The target was a metal-binding protein from Alphaproteobacteria.

Target sequence: MAKVTLTVCTTCRRIAGGEPVAEEPRPGNRLLDALQASGLPDNVTVKPVECLSACTRGCSIALSGGPARWTYVYGDMDPDQHAQDIIDGVSAYAASQDGIVPWRERPEIFRKQSIARIPPQE

Starting binder sequence: SKADRIAKVKARAFRKFAQLNQERQRLPAQMEMVDRIALAASGGKKLPKSQVLPSIQRQMSRISNKYQQLDIKFRQSYANYRAQLAAIQ

All structures and binding effects described here were inferred by computation, not measured.

The first variant combined F17D and R24V, and predicted binding was greatly reduced. In the starting binder's first helix, Phe17 had rested against the target's Trp70 and Pro119. Binder Arg24 had hydrogen-bonded to target Ser114 while lying close to the like charges of Arg106 and Arg117. The variant could not be placed reliably on the target. Trading an aromatic ring for a charge on a nonpolar patch was a plausible cost, but the two edits' effects could not be separated.

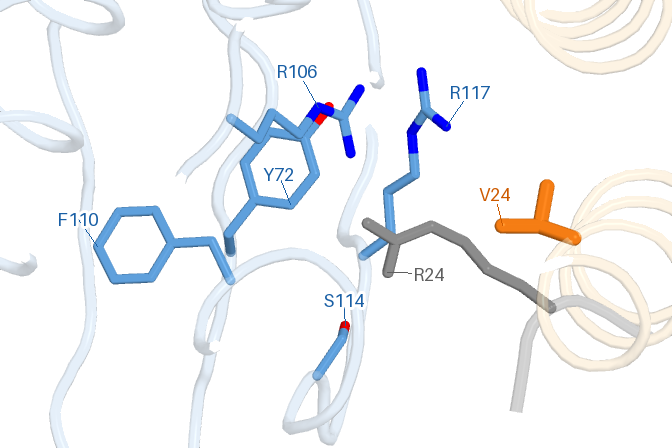
The R24V edit, with the old side chain in gray, the new one in orange and target residues including Arg106, Ser114 and Arg117 in blue. Throughout, dashed lines are the polar contacts of just the one model drawn; the text follows the consensus of the predictions, so the two can differ.

With E32L and F74Y, the modelled interaction became much weaker than that of the start. Binder Glu32, in the first helix, had formed a salt bridge with target Lys112, while Phe74, in the second, had lain against target Trp70 and Arg117. No dependable bound arrangement emerged to show whether the lost charge, the added hydroxyl or both were responsible.

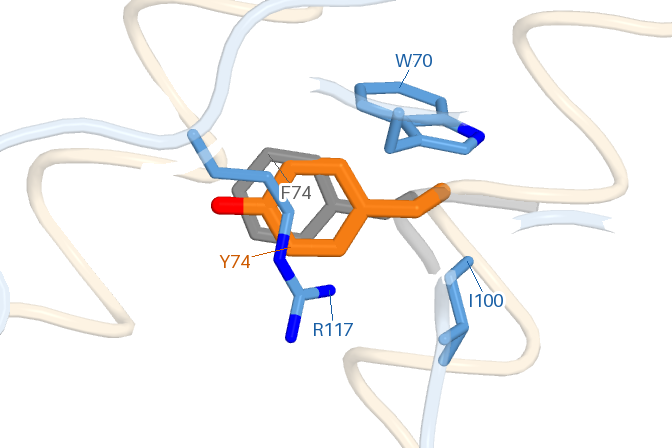
The F74Y edit beside target Trp70, Ile100 and Arg117.

N21M, also made on the starting design, was expected to hurt. The binder's Asn21, in the first helix, had hydrogen-bonded to the backbone of target Arg117. Methionine is longer and lacks the amide suited to such a bond, which may explain the loss, although its own position on the target remained uncertain.

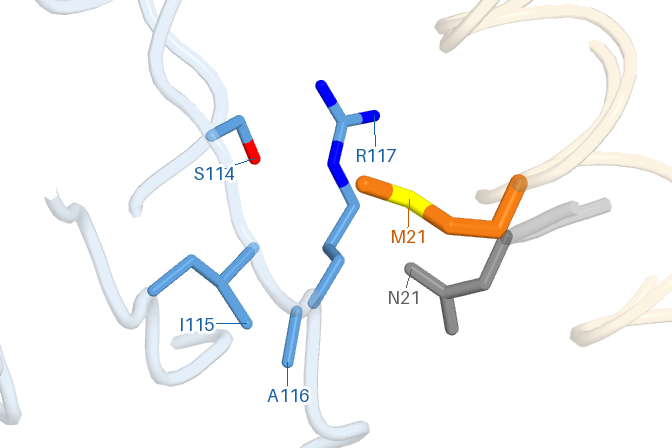
The N21M edit along the target stretch from Ser114 to Arg117.

Together, R24E and Q68D greatly improved predicted binding. At binder position 24, an arginine near the target's positive Arg106 and Arg117 gave way to a glutamate that formed salt bridges with them. In the second helix, Gln68 had leaned on target Trp103, whereas Asp68 paired with target Arg104. Both edits brought negative charge to a basic surface, a likely source of their joint benefit. This variant became the best design so far.

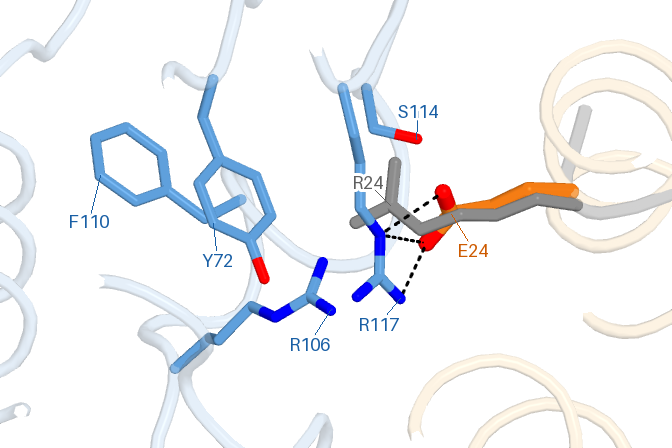
The R24E edit among target Tyr72, Arg106, Phe110, Ser114 and Arg117.

Adding S64E to that design made the modelled interaction stronger. Ser64, in the binder's second helix, had touched target Trp103 and hydrogen-bonded to Arg104. Glu64 kept the tryptophan contact, and binder Asp68 gained a hydrogen bond to the same residue, though some first-helix contacts dropped away. The contacts alone gave no clear explanation, but another acid near target Arg104 may have improved the charge match. The edit was carried forward.

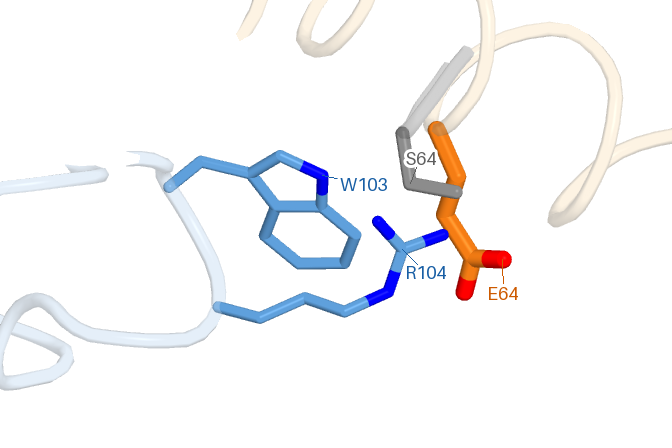
The S64E edit next to target Trp103 and Arg104.

The pair D71L and R75Q sharply reduced predicted binding relative to the best design so far. These second-helix residues had both contacted target Ile100, with Asp71 forming a salt bridge to target Arg117 and Arg75 to target Asp98. Neutral replacements could supply neither charge pairing. That was a reasonable explanation, though the variant gave no trustworthy complex and neither edit was tested alone.

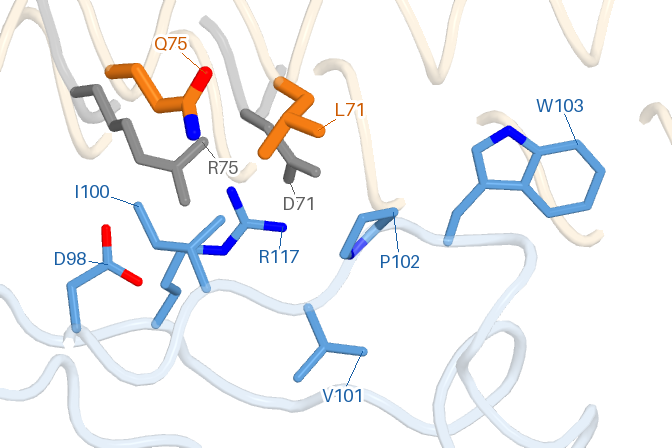
The D71L and R75Q edits, with target residues including Asp98, Ile100 and Arg117.

E24G was expected to hurt considerably. The binder's Glu24 had reached target Arg106 and Arg117, whereas glycine made no lasting contact with the target. Since glycine carries no positive charge, the result suggested that avoiding repulsion at this position was not enough and that the glutamate itself contributed. Glycine may also have made the helix less stable.

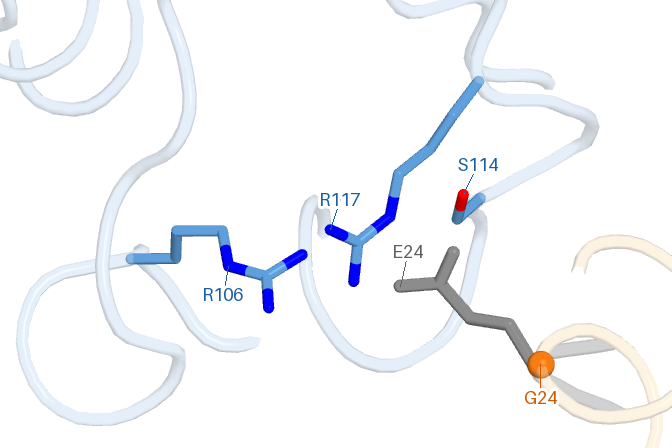
The E24G edit facing target Arg106, Ser114 and Arg117.

The modelled interaction was far weaker with F74E. Like the phenylalanine before it, binder Glu74 lay against target Trp70 and Arg117, and it added a salt bridge to that arginine. Binder Asp71 and Arg75 gained polar contacts too. These additions evidently did not make up for the ring, perhaps because a broad aromatic surface fits against tryptophan better than a carboxylate, which is costly to take out of water.

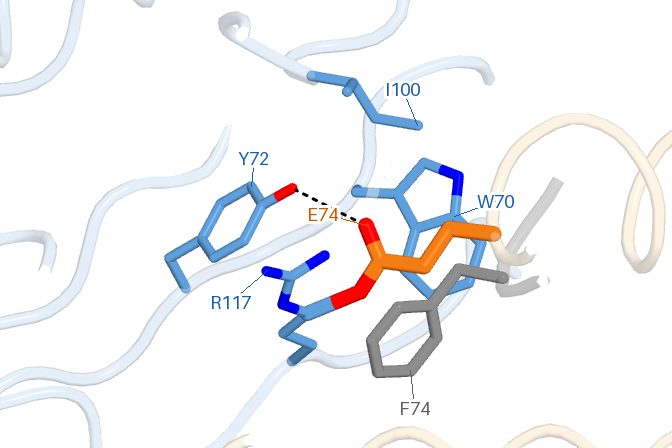
The F74E edit amid target Trp70, Tyr72, Ile100 and Arg117.

When E24K was combined with L70Y, predicted binding fell steeply. Lysine put a positive charge where binder Glu24 had paired with target Arg106 and Arg117. Leu70, in the binder's second helix, had only grazed target Arg117. Charge repulsion was consistent with the other results at position 24, but without a credible bound structure, crowding by the larger tyrosine could not be excluded.

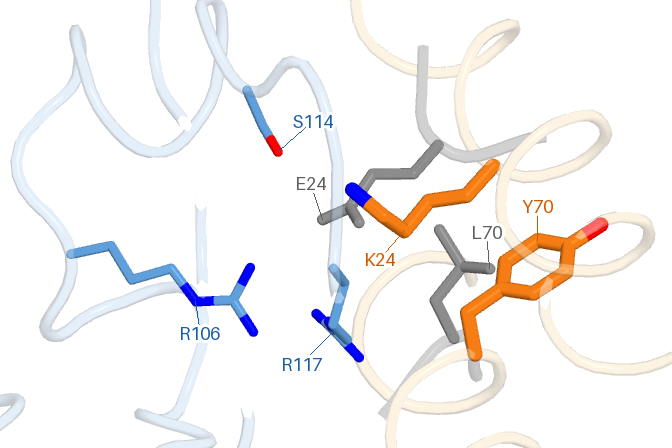
The E24K and L70Y edits near target Arg106, Ser114 and Arg117.

P28H was expected to help. Pro28, within the binder's first helix, had sat against target Lys112. Histidine preserved that contact and hydrogen-bonded to both the backbone and the side chain of target Ser114. Binder Glu24 and Gln25 also gained hydrogen bonds to this serine, and Met31 regained contact with target Trp103. The benefit may have come from this polar network, from removing a helix-disrupting proline, or from both. His28 became part of the best design so far.

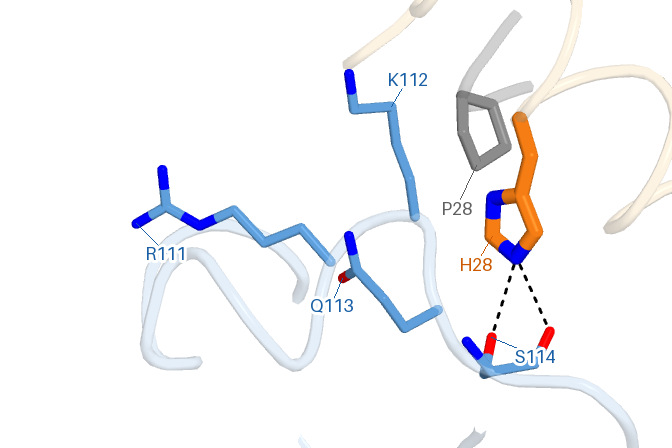
The P28H edit alongside target Arg111, Lys112, Gln113 and Ser114.

On that background, Y67F made the modelled interaction much weaker. The edit removed only a hydroxyl from the binder's second helix, and either ring rested on target Trp103. Nearby contacts shifted: binder His28 lost its hold on target Lys112 and the Ser114 backbone while gaining a bond to the Arg111 backbone, and binder Glu24 lost its bond to Ser114. The direct contacts of residue 67 did not explain so large an effect.

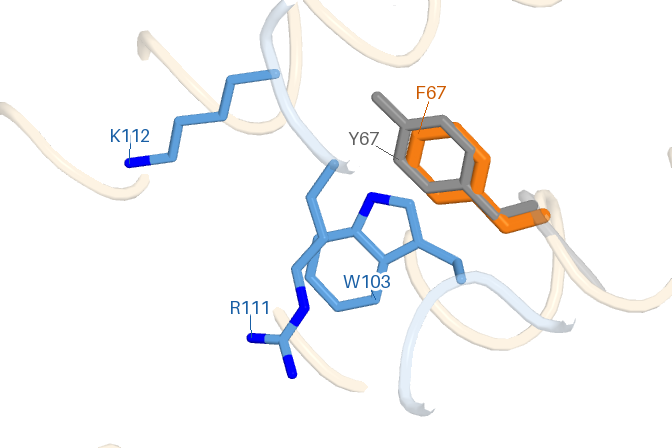
The Y67F edit with target Trp103, Arg111 and Lys112.

Predicted binding was reduced by Y78H. Tyr78, farther along the binder's second helix, had covered target Trp70, Pro119 and Pro120 and hydrogen-bonded to Glu122. Histidine still met Trp70 and Pro120 but no longer engaged Pro119 or Glu122. Its smaller, more polar ring probably spanned this largely nonpolar patch less well.

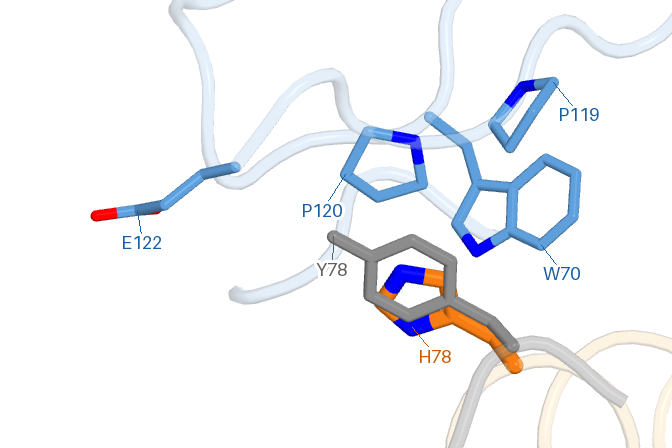
The Y78H edit against target Trp70, Pro119, Pro120 and Glu122.

A variant carrying F74D and R75L was expected to hurt severely. Binder Asp74 formed a salt bridge with target Arg117 but gave up the phenylalanine's packing against that residue and Trp70. Binder Leu75 stayed on target Ile100 but could not replace the arginine's salt bridge to Asp98. Contacts along the first helix also rearranged. Lost aromatic packing and lost charge pairing could each have contributed.

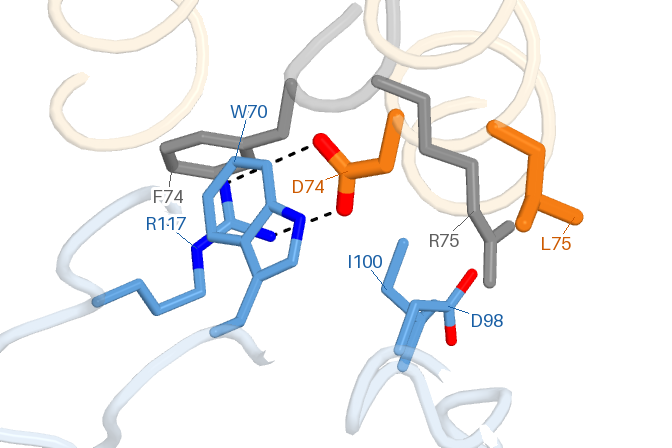
The F74D and R75L edits beside target Trp70, Asp98, Ile100 and Arg117.

R82K left predicted binding essentially unchanged. Near the end of the binder's second helix, Arg82 had lain against target Glu122, and lysine formed a salt bridge with the same residue. Either long, positive side chain seemed to serve at this edge of the interface, and the best design so far kept its arginine.

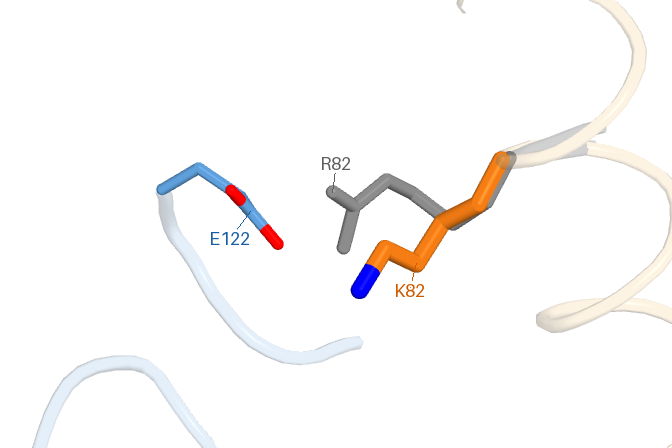
The R82K edit opposite target Glu122.

With N21Y, the modelled interaction weakened greatly. Binder Asn21 had fitted against target Ala116 and bonded to the backbone of Arg117. Tyrosine instead leaned on Arg117 and bonded to the backbone of Ser114 and Ile115. Binder Gln25 lost its own bonds to that stretch of backbone, and Glu24 lost its bond to target Ser114. The bulky ring appeared to make its contacts at its neighbours' expense.

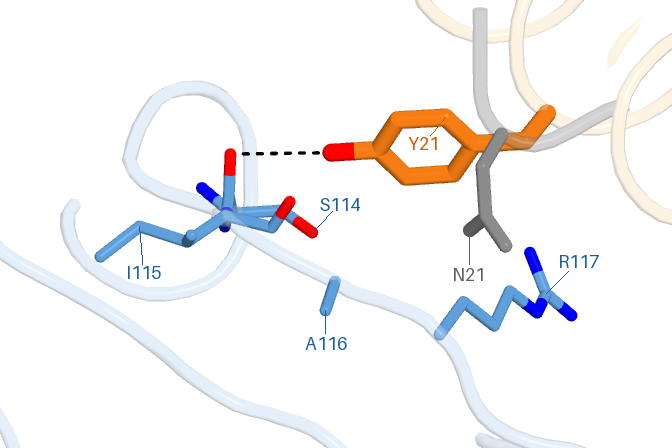
The N21Y edit next to target Ser114, Ile115, Ala116 and Arg117.

At the same position, N21D strongly reduced predicted binding. Aspartate retained both the contact with target Ala116 and the hydrogen bond to the Arg117 backbone, so the contacts did not account for the loss. One possibility was that a charge was poorly tolerated against the target backbone, where an amide can both donate and accept hydrogen bonds. Taken with methionine and tyrosine, this pointed to a preference for a small, neutral, polar side chain.

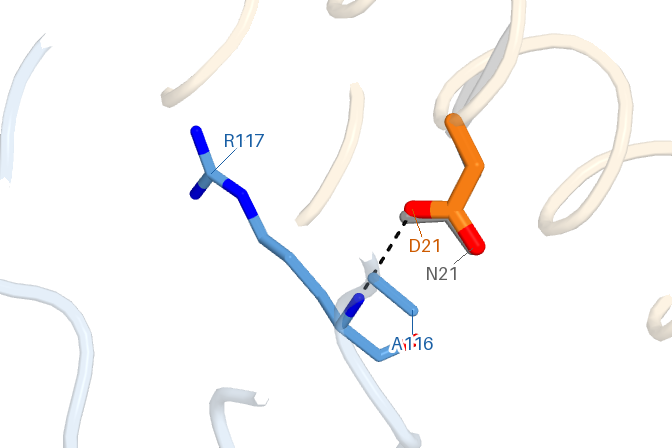
The N21D edit by target Ala116 and Arg117.

F74D on its own made the modelled interaction weaker. Binder Asp74 touched target Trp70 and formed a salt bridge with Arg117, but no longer packed against the arginine, and binder Met31 lost contact with target Trp103 and Lys112. As with glutamate, an acid seemed a poor substitute for the ring. The decline was smaller than when R75L accompanied it, suggesting that removing Arg75 had carried a cost of its own.

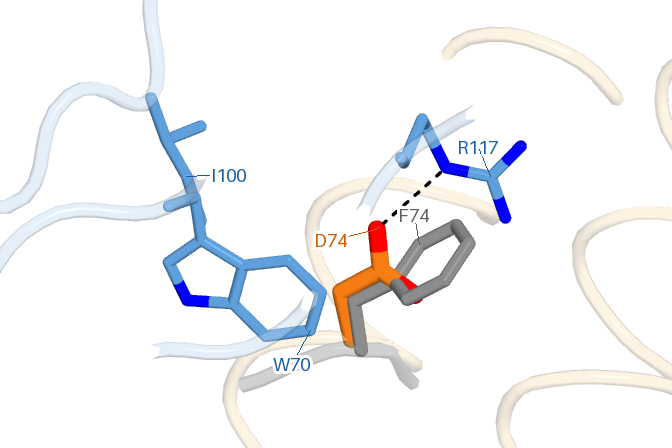
The F74D edit among target Trp70, Ile100 and Arg117.

E24Q was expected to hurt. Binder Glu24 had hydrogen-bonded to target Ser114 and formed a salt bridge with Arg117. Glutamine, similar in shape but neutral, hydrogen-bonded to both residues without the salt bridge, and binder Tyr78 lost its bond to target Glu122. Because the same partners remained within reach, the comparison suggested that the negative charge itself mattered.

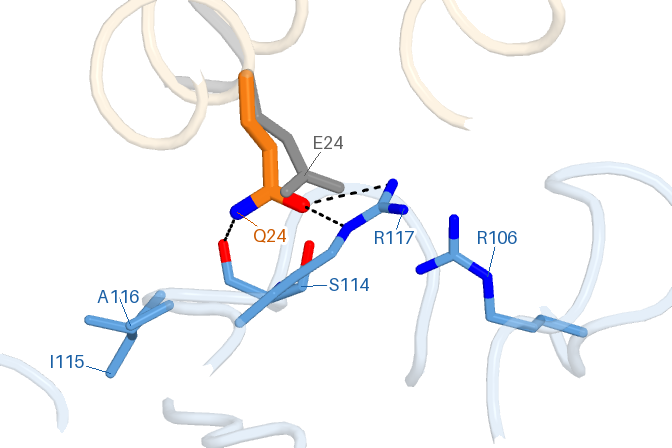
The E24Q edit, with target residues including Arg106, Ser114 and Arg117.

The best design overall carried R24E, P28H, S64E and Q68D. Its predicted binding was far stronger than that of the start, and its interface was modelled with confidence.

Final binder sequence: SKADRIAKVKARAFRKFAQLNQEEQRLHAQMEMVDRIALAASGGKKLPKSQVLPSIQRQMSRIENKYDQLDIKFRQSYANYRAQLAAIQ

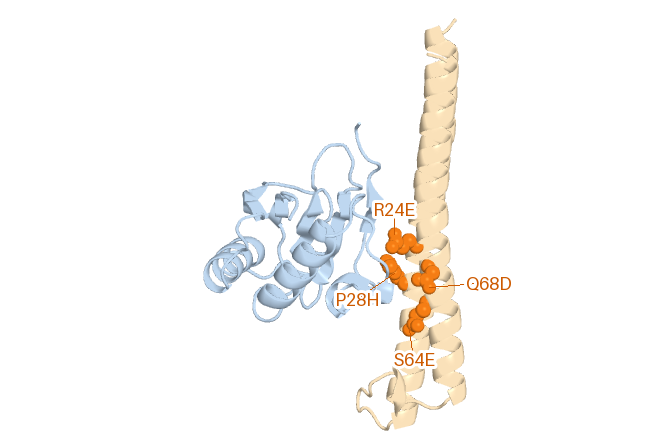
The whole final complex, with the target in pale blue, the binder in pale orange and the side chains that differ from the start as orange spheres.

Against this target, the predictions favored acidic binder residues facing the basic surface: Glu24 and Asp71 toward target Arg117, Glu64 and Asp68 toward Arg104, and Glu32 and Asp35 toward Lys112. The evidence was clearest for Glu24, whereas positions 32, 68 and 71 were changed only in pairs and position 35 was never varied. Opposite the target's acidic Asp98 and Glu122, they favored positive side chains, with arginine at binder position 75 and either arginine or lysine at 82. Along the target backbone from Ser114 to Arg117, the preferred design offered hydrogen bonds through Asn21, Gln25 and His28.

The predictions also favored aromatic rings on the nonpolar patches, with binder Phe17, Phe74 and Tyr78 around target Trp70 and the nearby prolines, and binder Tyr67, hydroxyl included, on target Trp103. They argued against a neutral or positive residue at binder position 24, added bulk or negative charge at 21, histidine at 78 and an acid at 74, even when that acid formed a new salt bridge.